Q: What surface of the target, a gammaproteobacterial acyl-CoA thioesterase, does this minibinder cover?

Target: QMYLAGTAMASKIAGGRIATVAIDRMAFMVPVAVGAQLSFYTQTLEVGRSSIRMLVEVWSDDPLSSEWRKVTEAVFVFVAIDGSGRTRPVPPRRG

Starting binder: QSMMEAMVAEMIKGYSELGKEDRREAIKPKLKYYDREMKSSDPKKRKLAAKMKALFEEAVKGIQ

Co-folded model of the target and the binder:
């Protein structure tokens, strides 16, 4: 599902545990047809000290035409946490 | 509707992993965000925000 794609990428960026603390700017554009395939795309928007903002898009094919259309998007905010549940810095990764 | 419920559940799961002070500090901005979106000039944003706020408020009652 869409949060699994986002959490996997955010966990890699954070180098460990994360918690989802916000899902913002959610939009539903078209309905999903029964039997349609779903594809999930992520784009990192911002990495703060302890937070990661990520755009997650859901695309669906049309079973009849095989055209893909964006059906949903949202901005997810994750925070990096330690084993006690306290926020921790995202490791620096500039290249 | 069920996607909205899943998104709220994901946020609740995240809050439950935080310490009590950190979860309160994460919840407050979300309530303000929904309140702002409910005042948007875009009727689609107002409707979505109202539905999301209702689900969010009910779900956070169990963890505050």
């Amino acid at each position: 599902q869409m949060y699994l794609a986002g959490t996997a990428m955010a966990s890699k960026i954070a180098g460990g545990r994360i918690a989802t603390v916000a899902i913002d700017r959610m939009a539903f554009m078209v309905p999903v047809a029964v039997g349609a395939q779903l594809s999930f795309y992520t784009q990192t928007l911002e990495v703060g000290r302890s937070s990661i903002r990520m755009l997650v898009e859901v695309w669906s094919d049309d079973p009849l035409s095989s055209e893909w259309r964006k059906v949903t998007e949202a901005v997810f905010v994750f925070v990096a946490i330690d084993g006690s549940g306290r926020t921790r810095p995202v490791p620096p990764r500039r290249g | 509707q069920s996607m909205m419920e899943a998104m709220v559940a994901e946020m609740i799961k995240g809050y439950s992993e935080l310490g009590k002070e950190d979860r309160r500090e994460a919840i407050k901005p979300k309530l303000k965000y929904y309140d702002r979106e409910m005042k948007s000039s875009d009727p689609k944003k107002r409707k979505l925000a109202a539905k999301m706020k209702a689900l969010f408020e009910e779900a956070v009652k169990g963890i505050q």

A: The three-helix binder lies along the target strand running through Thr20, Val21, Ala22, Ile23 and Asp24, and over the adjoining loop bearing Met26 and Phe28. Every structure and binding effect here is a computed prediction, not a measurement.

Q: Taking the best design so far as the reference, do Y15K, L18E and K44L make the binder stickier?

A: No, far less sticky by prediction, with no reliable pose. Binder Tyr15 had rested against target Val21 and hydrogen-bonded to its backbone, while Leu18 and Lys44 only grazed the target. Losing the tyrosine is a plausible cause, but the mutations are not separated.

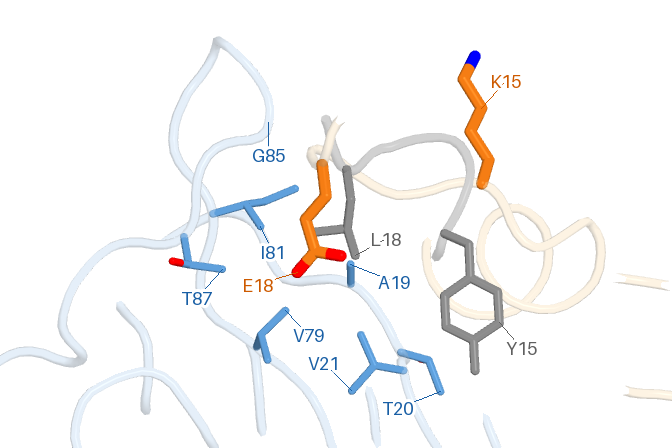
L18E and Y15K overlaid on the reference pose, with old side chains gray, new ones orange and target residues, including Ala19 and Val21, blue. Dashes in these pictures mark polar contacts in a single prediction; the description keeps to bonds found in a majority of the models.

Q: Would E10D leave it binding any differently?

A: Yes, more weakly, and the prediction finds no settled pose. Binder Glu10 touches target Tyr3 and hydrogen-bonds to Thr20. Aspartate keeps the charge but is a carbon shorter, so it may not reach.

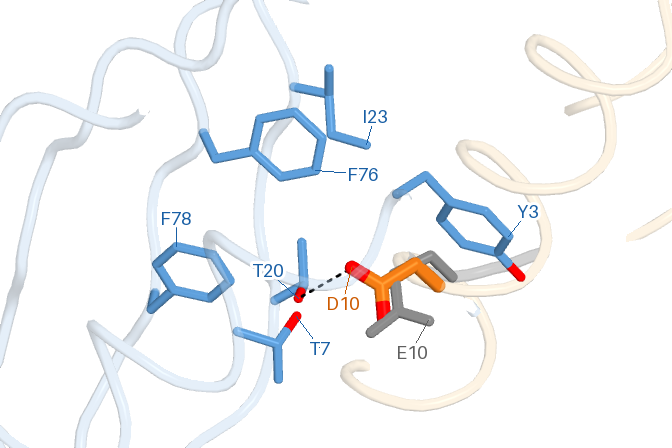
E10D near target Tyr3, Thr20 and Ile23.

Q: How do G14T, E17H and K30M affect recognition?

A: Predicted recognition suffers, and the placement becomes uncertain. Binder Lys30 had a salt bridge to target Asp24 and a hydrogen bond to the Ile23 backbone, which methionine's side chain cannot supply. Gly14 and Glu17 made only glancing contact, though any of these mutations could be responsible.

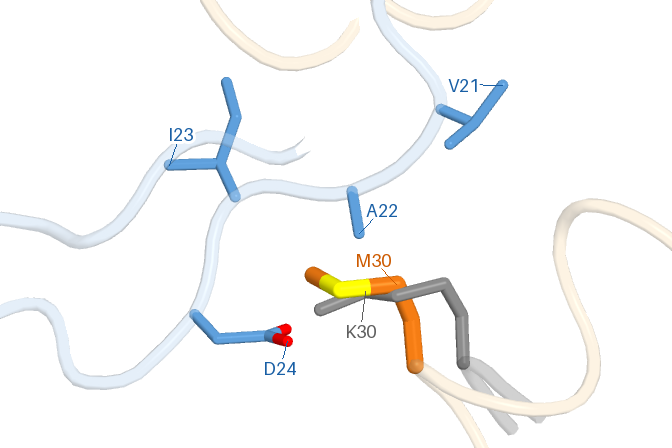
K30M overlaid on the reference pose near target Ile23 and Asp24.

Q: Would the L48E mutant bind better or worse?

A: Better, as modelled, so it becomes the reference. Binder Leu48 lay against target Met26 and Phe28, whereas the glutamate has no lasting contact. Binder Tyr33 also loses its bond to the target Arg25 backbone, and Met52 its contact with Met26. These losses do not explain the gain.

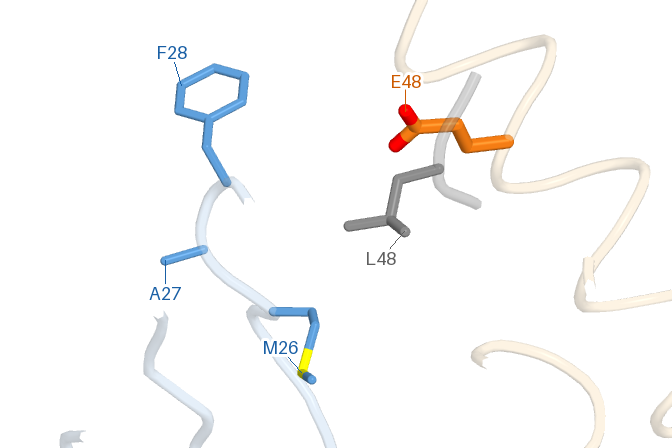
L48E near target Met26 and Phe28.

Q: Is binding improved with E10L, Y15R and D22A?

A: No, predicted binding declines sharply, leaving no dependable pose. The mutant gives up the hydrogen bonds from binder Glu10 to target Thr20 and from Tyr15 to Val21, and alters Asp22, which touched target Thr87. Their shares of the loss are unknown.

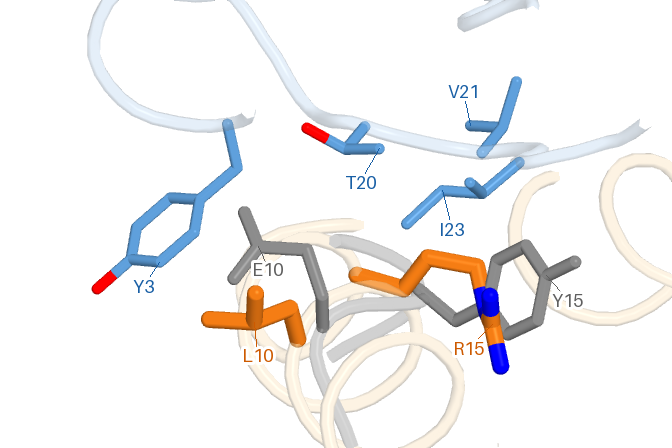
E10L and Y15R overlaid on the reference pose near target Thr20 and Val21.

Q: Does L18Q make it stickier?

A: No, it is predicted to be much less sticky, with no clear docking position. Binder Leu18 only brushes target Ala19, Val21, Val79, Ile81 and Gly85. That patch is largely nonpolar, so a polar amide may suit it poorly, or the leucine may support the binder's own loop.

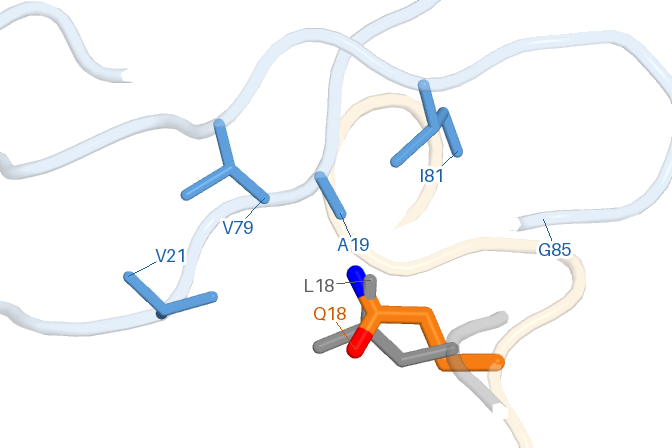
L18Q overlaid on the reference pose near target Val21, Val79 and Ile81.

Q: Would E10F change binding?

A: Yes, computed binding is far weaker and the pose unresolved. Binder Glu10 fits against target Tyr3, Thr20 and Ile23. A phenyl ring is bulkier and cannot keep the hydrogen bond to Thr20, and both may matter.

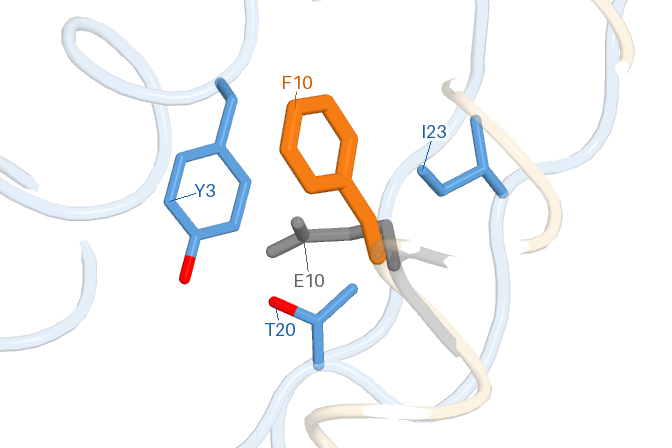
E10F near target Tyr3, Thr20 and Ile23.

Q: What does G14V do to recognition?

A: Recognition suffers badly in the prediction, which yields no trustworthy complex. Binder Gly14 just skims target Ala19 and Thr20. Having no side chain probably lets the helix approach the strand closely, and a branched valine would obstruct that.

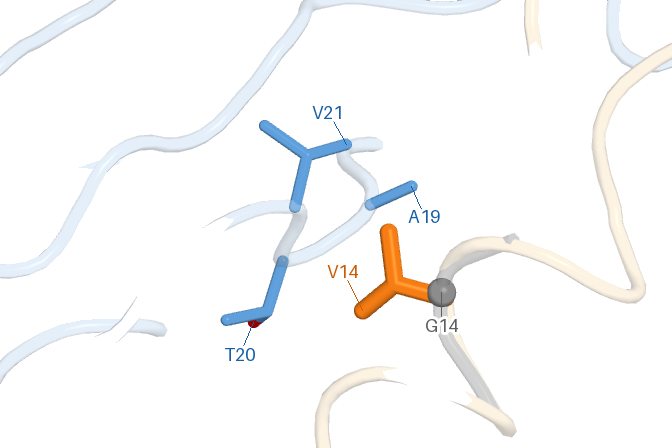
G14V overlaid on the reference pose near target Ala19 and Thr20.

Q: Is M11I better or worse than the reference?

A: Much worse by prediction, without a convincing pose. Binder Met11 lies along target Val21, Ala22 and Ile23. Isoleucine is also hydrophobic but branches next to the backbone, suggesting that this spot needs methionine's slender, flexible shape.

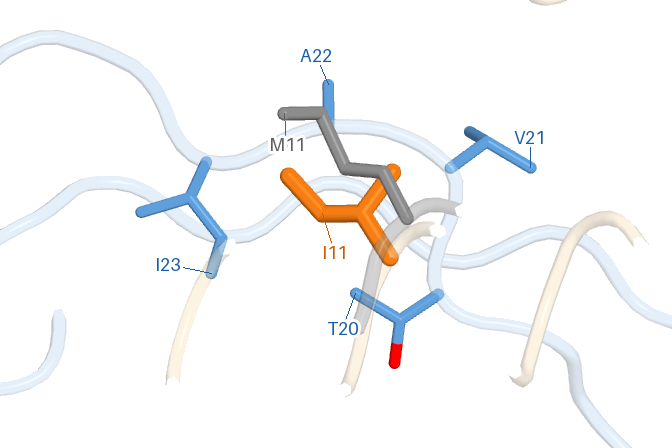
M11I near target Val21, Ala22 and Ile23.

Q: Does E10Y improve binding?

A: No, modelled binding declines. The tyrosine keeps Glu10's contacts with target Tyr3 and Ile23 but loses Thr20, hydrogen bond included. Binder Leu18 now meets target Ala19, and Gly19 forms a backbone hydrogen bond with target Gly85, apparently too little to compensate.

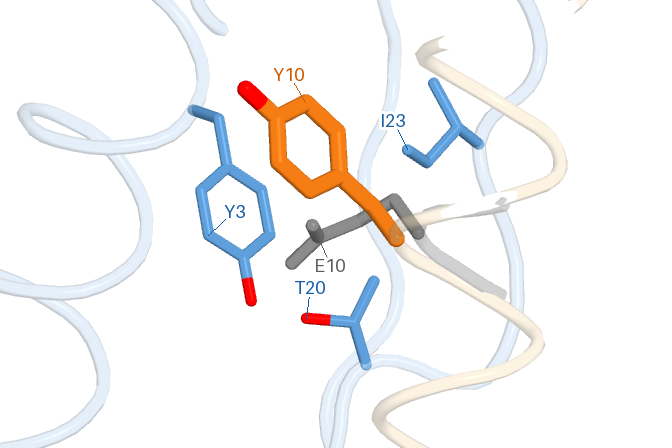
E10Y beside target Tyr3, Thr20 and Ile23.

Q: Do A6M and E10Q make the binder stickier?

A: Yes, stickier as computed, and both carry forward. Binder Met6 reaches target Leu38, where alanine had no steady partner. Gln10 keeps the Thr20 hydrogen bond and trades Tyr3 and Ile23 for Phe76. The binder's Leu18 contact with Ala19 and Gly19 bond to Gly85 appear here too. Glutamine preserves glutamate's length without its charge, which may suit these nonpolar neighbours, but neither mutation is assessed alone.

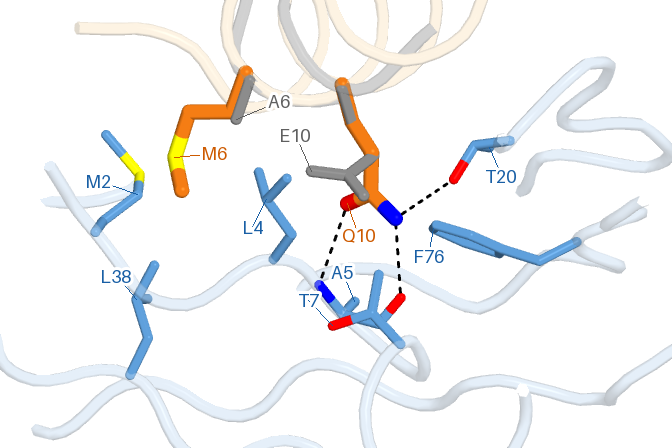
E10Q and A6M near target Thr20, Leu38 and Phe76, with the old binder overlaid on the new pose.

Q: Would G14P with Y34Q bind any differently?

A: Yes, far more weakly in the prediction, with no stable placement. Binder Tyr34 had no steady target contact, and Gly14 sits beside target Ala19 and Thr20. Proline could crowd that spot and distort the helix, though Y34Q may also contribute.

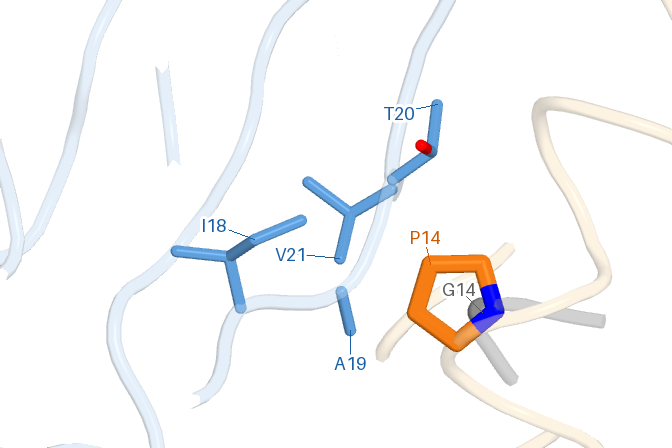
G14P overlaid on the reference pose near target Ala19 and Thr20.

Q: How does G19S affect recognition?

A: Predicted recognition suffers. Binder Ser19 retains glycine's backbone bond to target Gly85, but Gln10 loses its Thr20 hydrogen bond and its Phe76 contact. A less flexible loop may shift the first helix.

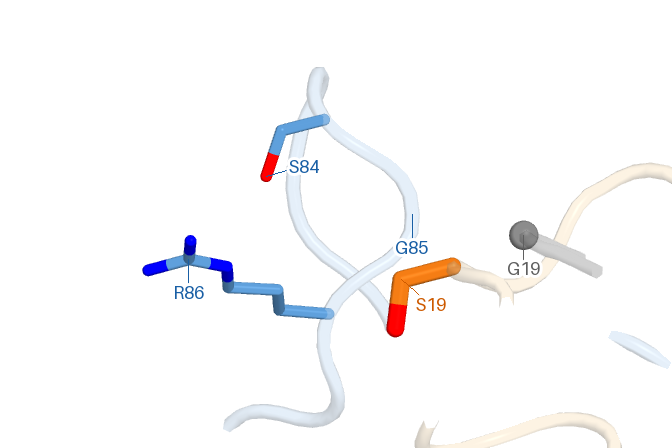
G19S near target Ser84, Gly85 and Arg86.

Q: Would a mutant with A26H, K30T and K44R bind better or worse?

A: Better, by prediction, making it the new reference. Binder His26 touches target Val21, as alanine did. Thr30 only grazes Val21 and Ala22, giving up lysine's bonds to Ile23 and Asp24, and Arg44 has no steady partner where lysine brushed Phe28. Binder Tyr34 gains target Met26, while Leu18 and Gly19 lose their hold on Ala19 and Gly85. No single mutation can be credited, but the salt bridge looks dispensable here.

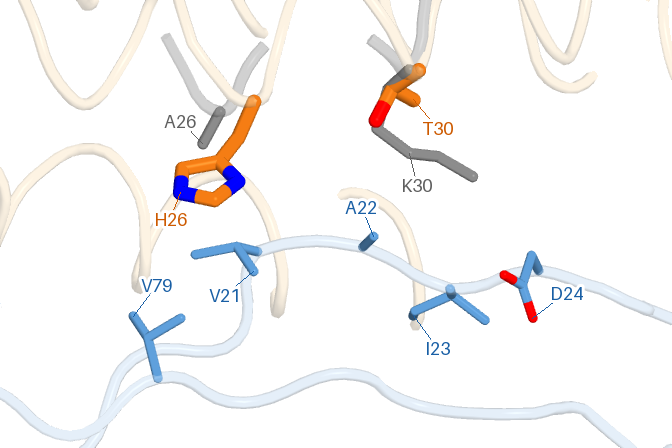
K30T and A26H near target Val21, Ala22 and Asp24.

Q: Has binding improved with M52F?

A: Yes, predicted binding improves, and the mutation is kept. Binder Met52 touches target Met26 in the current reference, and phenylalanine does so with a broader, stiffer face. Binder Tyr34 gains a hydrogen bond to the target Ile23 backbone and Met11 gains contact with Val21, suggesting a snugger fit along the strand.

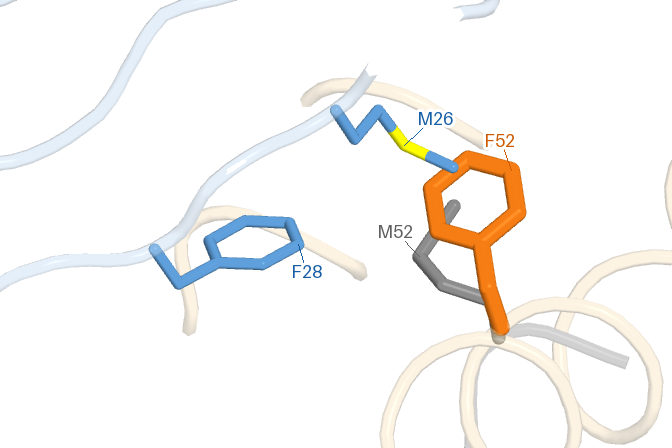
M52F near target Met26 and Phe28.

Q: Do M3L, M6V and E17P make it stickier?

A: No, far less sticky as modelled, with no credible pose. In the reference, binder Met3 reaches target Phe28 and Val58, Met6 touches target Met2, and Glu17 is marginal. Shorter side chains may miss those partners, and proline may disturb the helix end, but the effects cannot be separated.

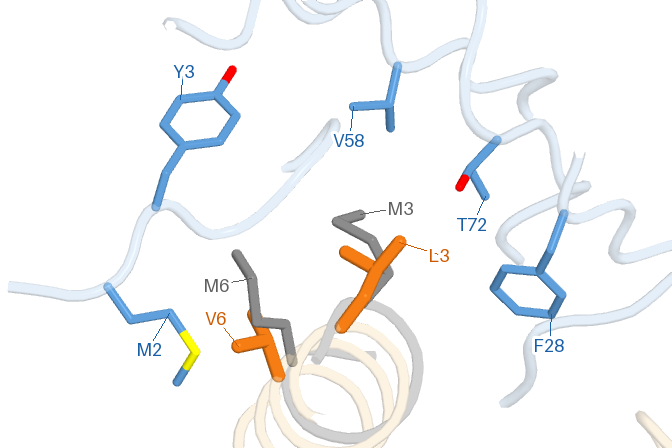
M3L and M6V overlaid on the reference pose near target Met2, Phe28 and Val58.

Q: Which design is best overall?

A: The one combining A6M, E10Q, A26H, K30T, K44R, L48E and M52F, predicted to bind far better than the start. In its confidently modelled interface, binder Thr30 and Arg44 hydrogen-bond to the backbones of target Val21 and Phe28 respectively, and Glu48 touches Phe28.

Final binder: QSMMEMMVAQMIKGYSELGKEDRREHIKPTLKYYDREMKSSDPRKRKEAAKFKALFEEAVKGIQ

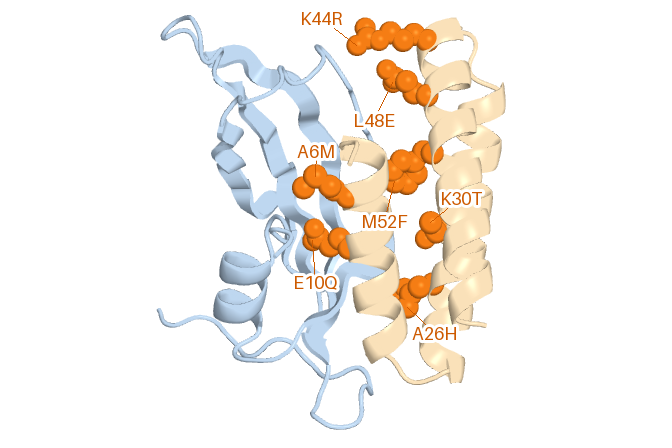
The final complex, with the target pale blue, the binder pale orange and side chains that differ from the start as orange spheres.

Q: What does this target want from a binder?

A: The predictions favor nonpolar cover for its hydrophobic surface: binder Met3, Met4 and Met7 around target Phe28, unbranched Met11 along Val21 to Ile23, and aromatic Phe52 on Met26. The target's exposed backbone takes hydrogen bonds from binder Tyr15, Thr30, Tyr33 and Tyr34. Binder position 10 does best with a polar side chain long enough to reach target Thr20, as with glutamine alongside Met6.

They also favor keeping the binder's Gly14, Leu18 and Gly19, and glutamate over leucine at 48. They disfavor aspartate or aromatic rings at 10, branching at 11, bulk at 14 and polar replacements at 18. Even lightly touching positions can matter greatly.